The target was a cyclase, with this sequence: MSLETNKELIRRFYTEIDAGNIDALDELVDENYLDHSPAPFPGLEASGREGLKQEFRLFWEATPGTHRIEDQVAEGDKVVTRLLCSGTHTGDLPGIPATGNRMEMTATVIHRIENGRIAEKWSDKDVLAMLQQLGVIPAATR

The starting nanobody, numbered sequentially along its chain, was: QVQLVESGGGLVQAGGSLRLSCAASGSTLRIYVIGWYRQAPGKQRELVAAITWSGSTYYADSVKGRFTLSRDNAKNTVYLQMNSLKPEDTAVYYCNVVVALEYWGQGTQVTVSS

All structures and outcomes here came from computation, not from laboratory measurement.

The first candidate changed the nanobody's tyrosine 58 to isoleucine in CDR2 and valine 97 to isoleucine in CDR3, and it underperformed the starting design in silico. Tyr58 had rested against the target's Ile137 and Pro138, while Val97 only grazed target Pro42. The candidate could not be placed reliably, so blaming the lost aromatic ring is only an inference. The starting design remained the template, the base for further mutations.

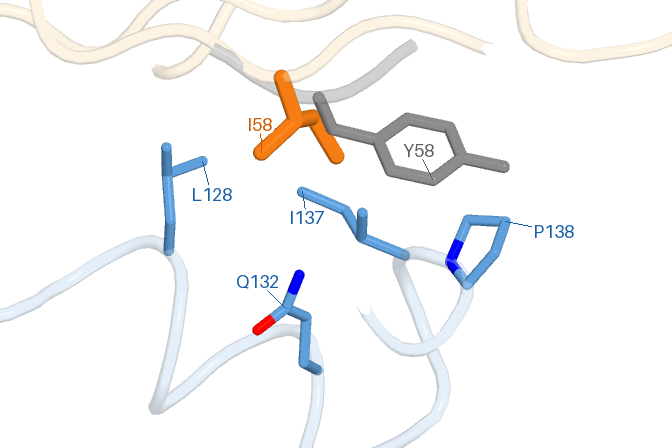
Tyrosine 58 to isoleucine near target Ile137 and Pro138, with the old side chain in gray, the new one in orange and the target's residues in blue. The close-ups each come from a single predicted structure, whose polar contacts are dashed; the text follows the consensus of the predictions, so the two can differ.

Changing serine 27 to asparagine and valine 33 to proline in CDR1, with threonine 52 to serine in CDR2, underperformed by a wide margin. Val33 had lain against target Leu131 and Thr52 against target Leu128, whereas Ser27 had no regular partner. No dependable pose emerged. Proline may have distorted the backbone and serine offered less nonpolar surface, but their effects could not be separated.

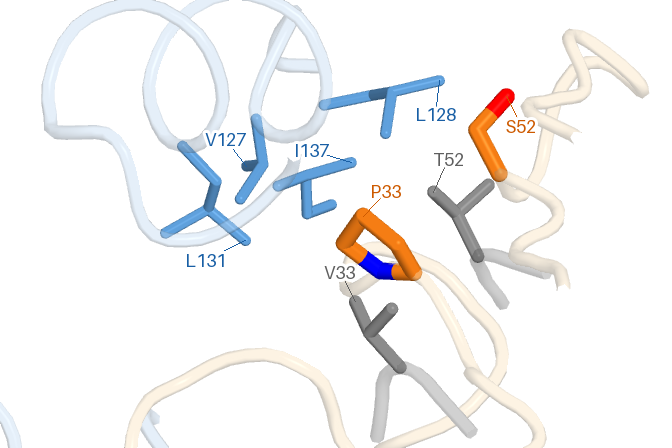
Valine 33 to proline and threonine 52 to serine, beside target Leu128 and Leu131.

Serine 27 to aspartate and tyrosine 32 to phenylalanine, both in CDR1, roughly matched the template and were not kept. Position 27 made no lasting contact in either form. The ring at 32 traded target Pro42 for Pro40, suggesting that either aromatic side chain could sit against this proline-rich loop, with or without a hydroxyl.

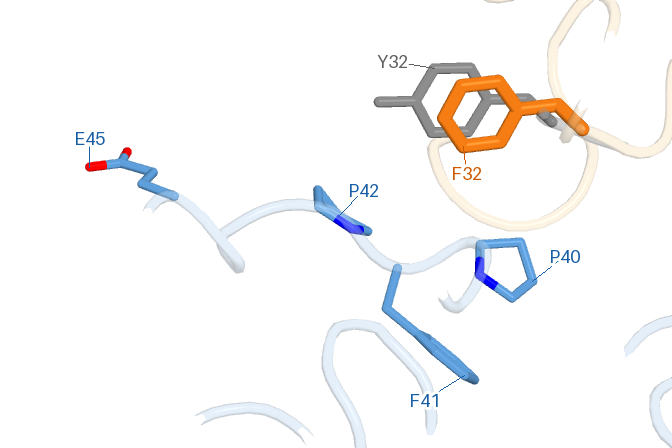
Tyrosine 32 to phenylalanine, with target Pro40, Phe41 and Pro42.

A single CDR1 mutation, isoleucine 31 to lysine, outperformed the template in silico. Lysine preserved isoleucine's contact with target Pro38 and added hydrogen bonds to the backbone of target Phe41 and Leu44. Its long carbon chain can lie along a proline while its amino group reaches backbone carbonyls, which probably explains the gain. This candidate became the template.

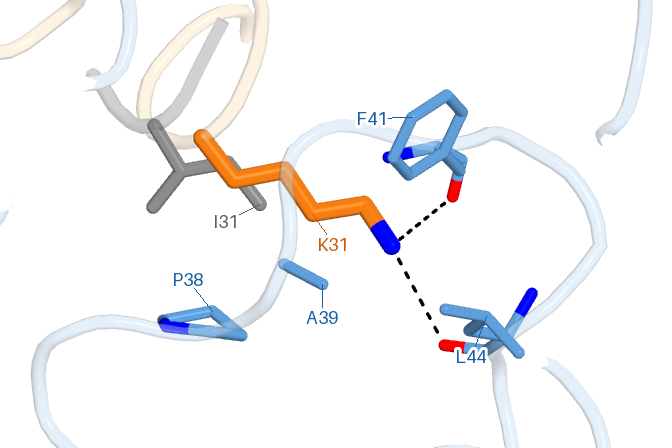
Isoleucine 31 to lysine, among target Pro38, Phe41 and Leu44.

In CDR2, threonine 52 to glutamate and serine 56 to arginine together outperformed that template. Thr52 had only brushed target Leu128, but Glu52 settled against target Val127 and Leu128 and hydrogen-bonded to the latter's backbone. Where Ser56 had lacked a partner, Arg56 met target Leu128 and formed a salt bridge with target Asp126. Glu52 also lay near that aspartate, a repulsion the arginine may have offset.

Elsewhere, the nanobody's Arg30 gained a hydrogen bond to the backbone of target His36, while some contacts lapsed, including the bond from Lys31 to target Leu44. Both mutations were carried forward, with the credit belonging to the pair.

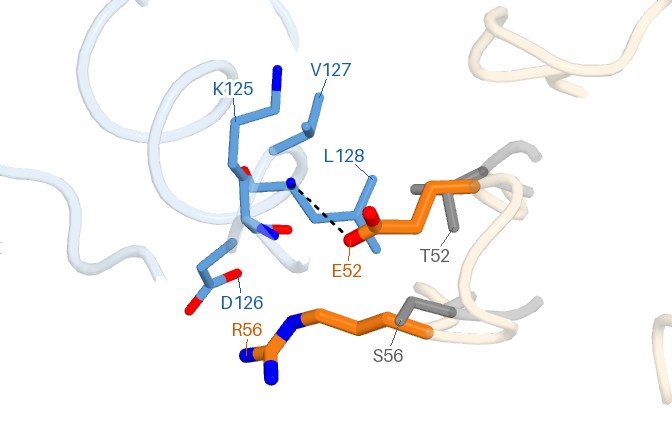
Threonine 52 to glutamate and serine 56 to arginine, facing target Asp126, Val127 and Leu128.

The next candidate changed arginine 30 to glycine and lysine 31 to isoleucine, and it underperformed badly. Gly30 lost the bond to target His36. Ile31 touched target Pro38 and Pro40, but its side chain could not bond to the backbone of target Phe41. Nonpolar contact seemed a poor substitute for these CDR1 hydrogen bonds, although glycine may also have loosened the loop.

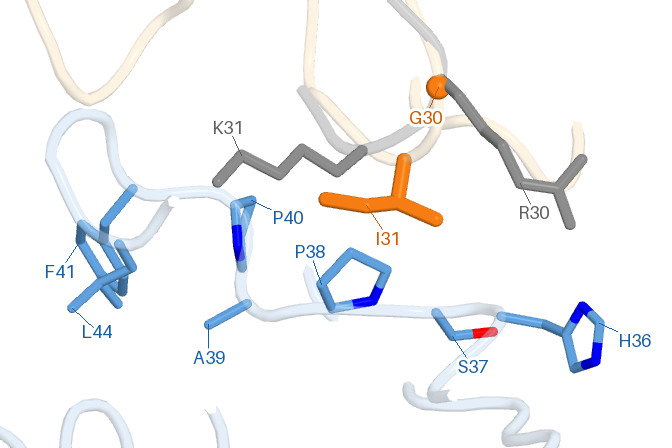
Arginine 30 to glycine and lysine 31 to isoleucine, with target His36, Pro38, Pro40 and Phe41.

Tyrosine 32 to glycine, paired with valine 98 to isoleucine in CDR3, also underperformed heavily. Tyr32 had covered target Pro40 and Pro42. Glycine reached neither, and neighboring Lys31 lost its hold on target Pro38 and Phe41. Ile98 added target Val136 to valine's contact with Ile137, apparently too little to offset the losses in CDR1.

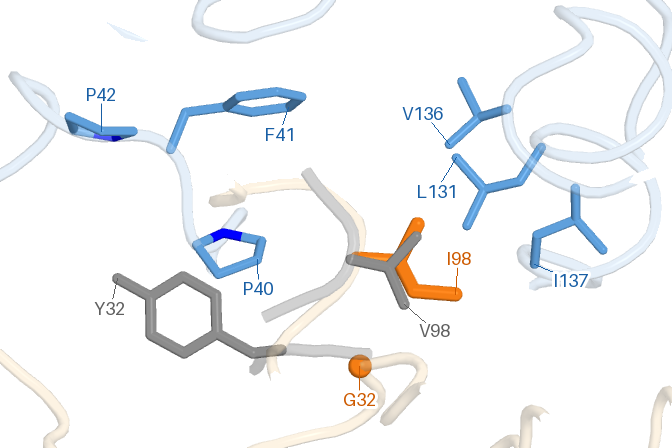
Tyrosine 32 to glycine and valine 98 to isoleucine, with target Pro40, Pro42, Val136 and Ile137.

A candidate combining tryptophan 53 to serine and tyrosine 58 to tryptophan in CDR2 with alanine 100 to asparagine in CDR3 outperformed the template and replaced it. Positions 53 and 100 had no consistent contact before or after, and Trp58 lay on target Ile137 and Pro138 as tyrosine had. Arg56 gave up its salt bridge to target Asp126, pairing with target Asp124 in later models of this design. A broader ring at 58 may have helped, but the contacts did not clearly explain the gain.

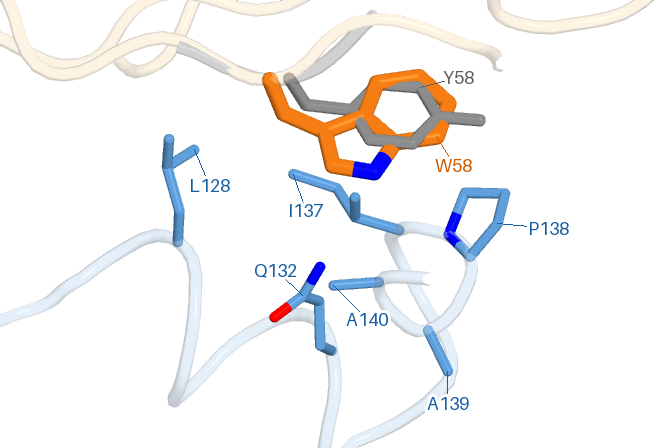
Tyrosine 58 to tryptophan, beside target Ile137 and Pro138.

With lysine 31 to glutamine and tyrosine 32 to arginine, the nanobody greatly underperformed in silico. Gln31 stayed against target Pro38 but lost the backbone bonds to target Phe41 and Leu44. Arg32 merely skimmed target Pro40, Phe41 and Pro42, where the tyrosine had rested. Moving the positive charge one position along did not appear to replace either side chain's role.

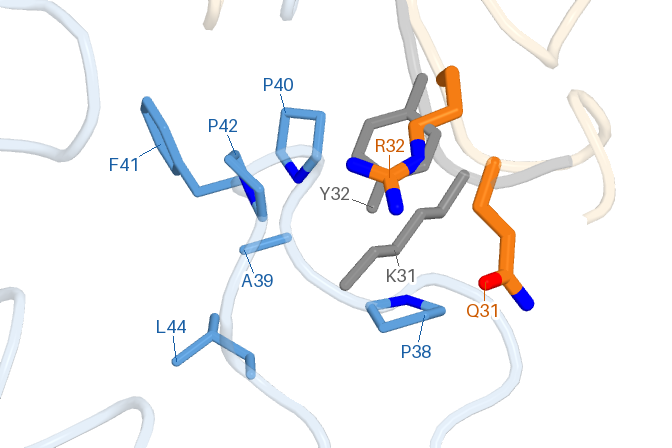
Lysine 31 to glutamine and tyrosine 32 to arginine, with target Pro38, Phe41, Pro42 and Leu44.

Serine 54 to asparagine, in CDR2, performed about level with the template. Unlike serine, which had no stable partner, Asn54 hydrogen-bonded to target Asp124, and Lys31 also picked up target Pro40. However, Glu52 lost its contact with target Val127 and its bond to Leu128, and Arg56 stopped resting on target Asp126. The gains and losses may have canceled, and the template kept its serine.

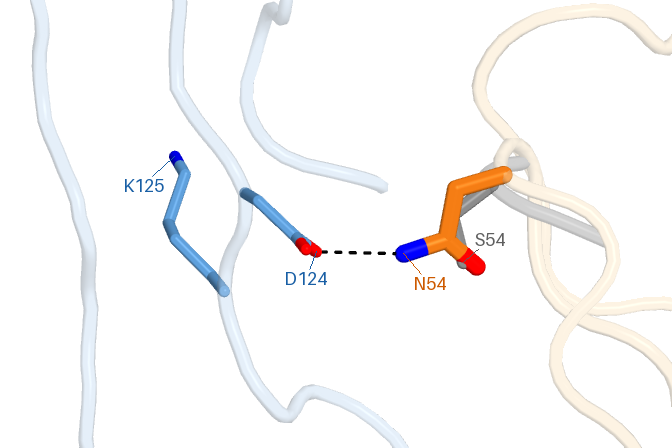
Serine 54 to asparagine, near target Asp124 and Lys125.

On its own, arginine 56 to histidine underperformed. In the template, Arg56 formed a salt bridge with target Asp124, bonded to the backbone of target Lys125 and lay across target Asp126 and Leu128. Histidine, shorter and usually neutral, only grazed Leu128. The hydrogen bonds from Glu52 to target Leu128 and from framework Asp61 to target Thr141 disappeared too. Arginine's reach and charge both seemed to suit this acidic patch.

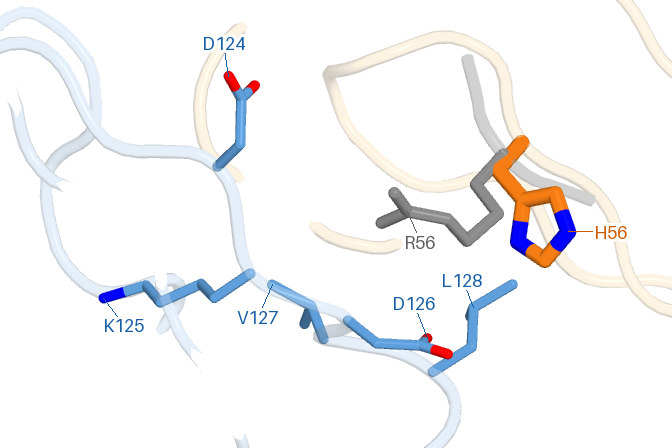
Arginine 56 to histidine, with target Asp124, Lys125, Asp126 and Leu128.

Changing lysine 31 to threonine and glutamate 52 to threonine produced a candidate that underperformed severely. Lys31 had bonded to the target backbone at Phe41 and Leu44, and Glu52 at Val127 and Leu128. Threonine was probably too short to reproduce those bonds, though there was no trustworthy pose in which to check.

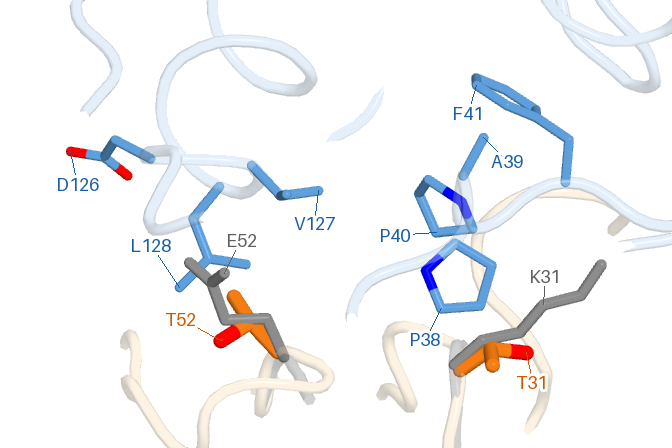
Lysine 31 to threonine and glutamate 52 to threonine, overlaid on the template's pose near target Pro38, Phe41, Val127 and Leu128.

Arginine 56 to phenylalanine, together with valine 99 to tryptophan in CDR3, underperformed by a large margin. Trp99 retained valine's contacts with target Phe41 and Ile96, spread onto target Pro40 and Pro42, and bonded to the Pro40 backbone. Phe56, however, lost arginine's polar contacts and scarcely reached target Leu128, while Glu52 lost its bond to that residue. The CDR2 losses may have dominated, or tryptophan's bulk may have carried its own cost.

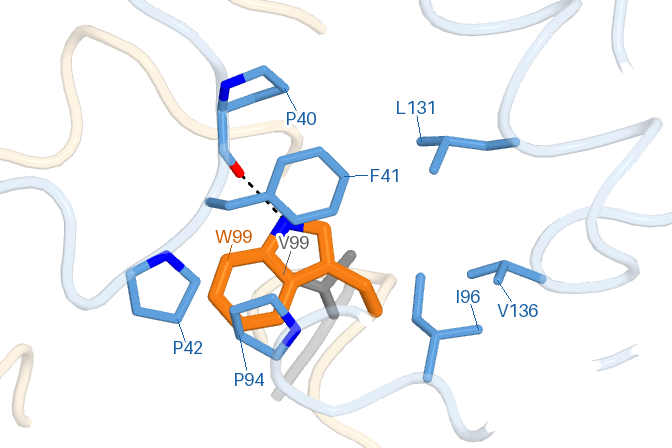
Valine 99 to tryptophan, among target Pro40, Phe41, Pro42 and Ile96.

Asparagine 100 to lysine and leucine 101 to proline, both in CDR3, outperformed the template in silico. Asn100 had made no lasting contact, but Lys100 lay against target Pro42, Pro94 and Gly95. No salt bridge appeared, so lysine's length may have mattered more than its charge. Nearby, Val99 exchanged target Ile96 for Leu131. Position 101 had no regular partner in either form, although proline could have helped by stiffening the loop. Both mutations entered the template.

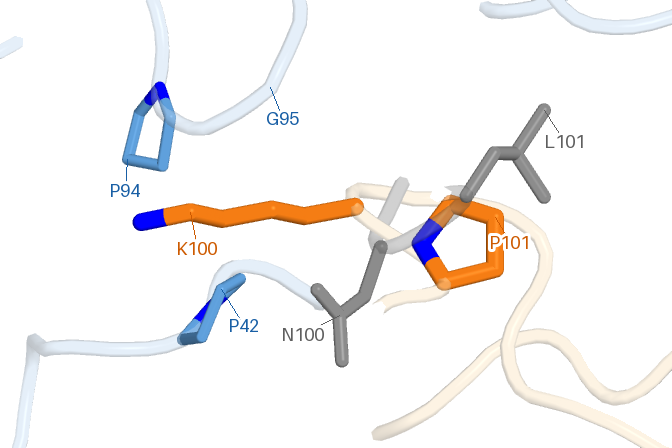
Asparagine 100 to lysine and leucine 101 to proline, with target Pro42, Pro94 and Gly95.

A candidate carrying valine 33 to lysine, arginine 56 to proline and valine 99 to isoleucine underperformed sharply and could not be positioned with confidence. Val33 and Val99 had shared target Leu131, with Val99 also touching target Phe41. A charge beside that leucine was plausibly unfavorable, and proline could not supply arginine's salt bridge, but no single mutation could be blamed.

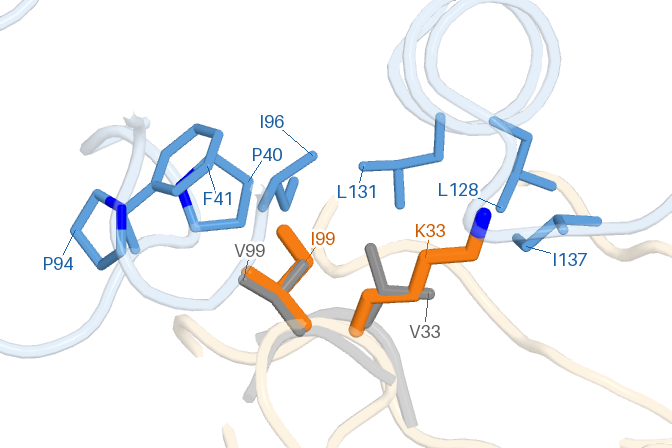
Valine 33 to lysine and valine 99 to isoleucine, overlaid on the template's pose near target Phe41 and Leu131.

Tyrosine 32 to isoleucine and arginine 56 to leucine likewise underperformed by a long way. Ile32 failed to hold the ring's contacts with target Pro40 and Pro42. Leu56 only brushed target Lys125 and Leu128, with no bridge to Asp124. Lys31 and Glu52 also lost backbone bonds, to target Phe41 and Val127 respectively, hinting that the replaced side chains had helped position their neighbors.

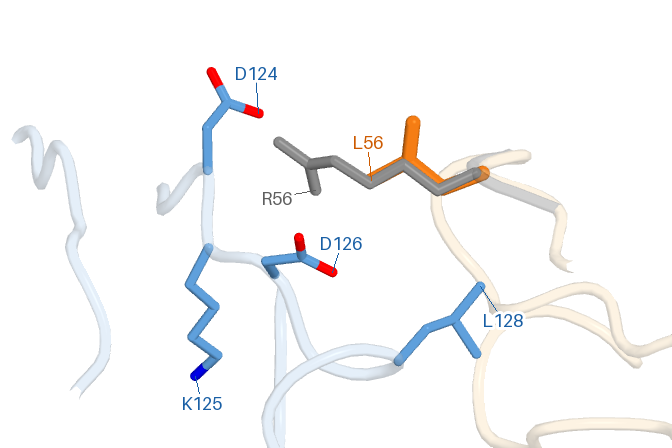
Arginine 56 to leucine, with target Asp124, Lys125, Asp126 and Leu128.

Arginine 30 to lysine, glutamate 52 to lysine and threonine 57 to lysine together underperformed drastically, and the nanobody adopted a different pose. Lys30 lacked arginine's bond to target His36, and Lys57, in CDR2, lost threonine's light touch on target Leu128. Lys52 left target Val127 and Leu128 and bonded to the backbone of target Glu61 and Thr90. Swapping a hydrogen-bond acceptor for a donor at 52 may have disfavored the original pose, though that mutation was not tested alone.

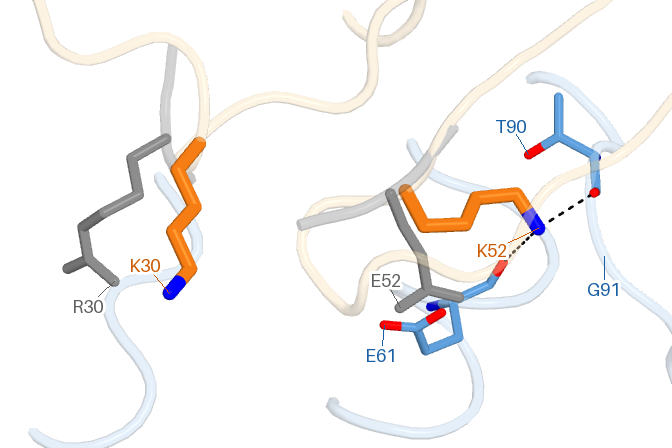
Glutamate 52 to lysine and arginine 30 to lysine, with the template overlaid on the new pose near target Glu61, Thr90 and Gly91.

The best design overall carried Lys31, Glu52, Ser53, Arg56, Trp58, Lys100 and Pro101. It far outperformed the starting nanobody in silico, and its interface was predicted with confidence. Its sequence was: QVQLVESGGGLVQAGGSLRLSCAASGSTLRKYVIGWYRQAPGKQRELVAAIESSGRTWYADSVKGRFTLSRDNAKNTVYLQMNSLKPEDTAVYYCNVVVKPEYWGQGTQVTVSS

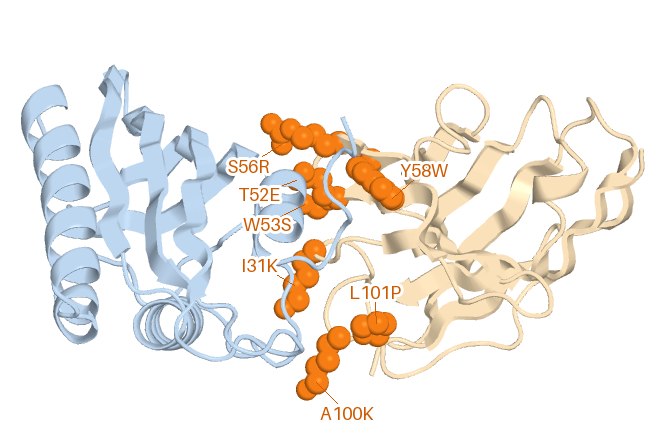
The whole final complex, with the target in pale blue, the nanobody in pale orange and the side chains that differ from the start as orange spheres.

Along the target's loop from His36 to Leu44, the predictions favored long hydrogen-bond donors that could reach its backbone, namely the nanobody's Arg30 and Lys31, and an aromatic ring at 32 to lie on its prolines. Along target Asp124 to Leu128, they favored Glu52 to accept backbone hydrogen bonds and a long, positive Arg56 to meet the aspartates. Lys31 and Arg56 had the clearest support, since each was tested by a single mutation.

The rest of the modelled interface was mostly nonpolar. The nanobody's Val33 and Val99 covered target Leu131, while Leu47, Trp58 and Val98 shared the patch from target Val136 to Pro138. Lys100 stretched to target Pro42, Pro94 and Gly95, and Asp61 added a hydrogen bond to target Thr141.

The predictions disfavored candidates that shortened Lys31, removed the ring at 32 or 58, replaced Glu52 or Arg56, or put proline or lysine at 33, although most of these changes came alongside others. New contacts elsewhere did not rescue predicted binding when the key CDR1 and CDR2 side chains were removed.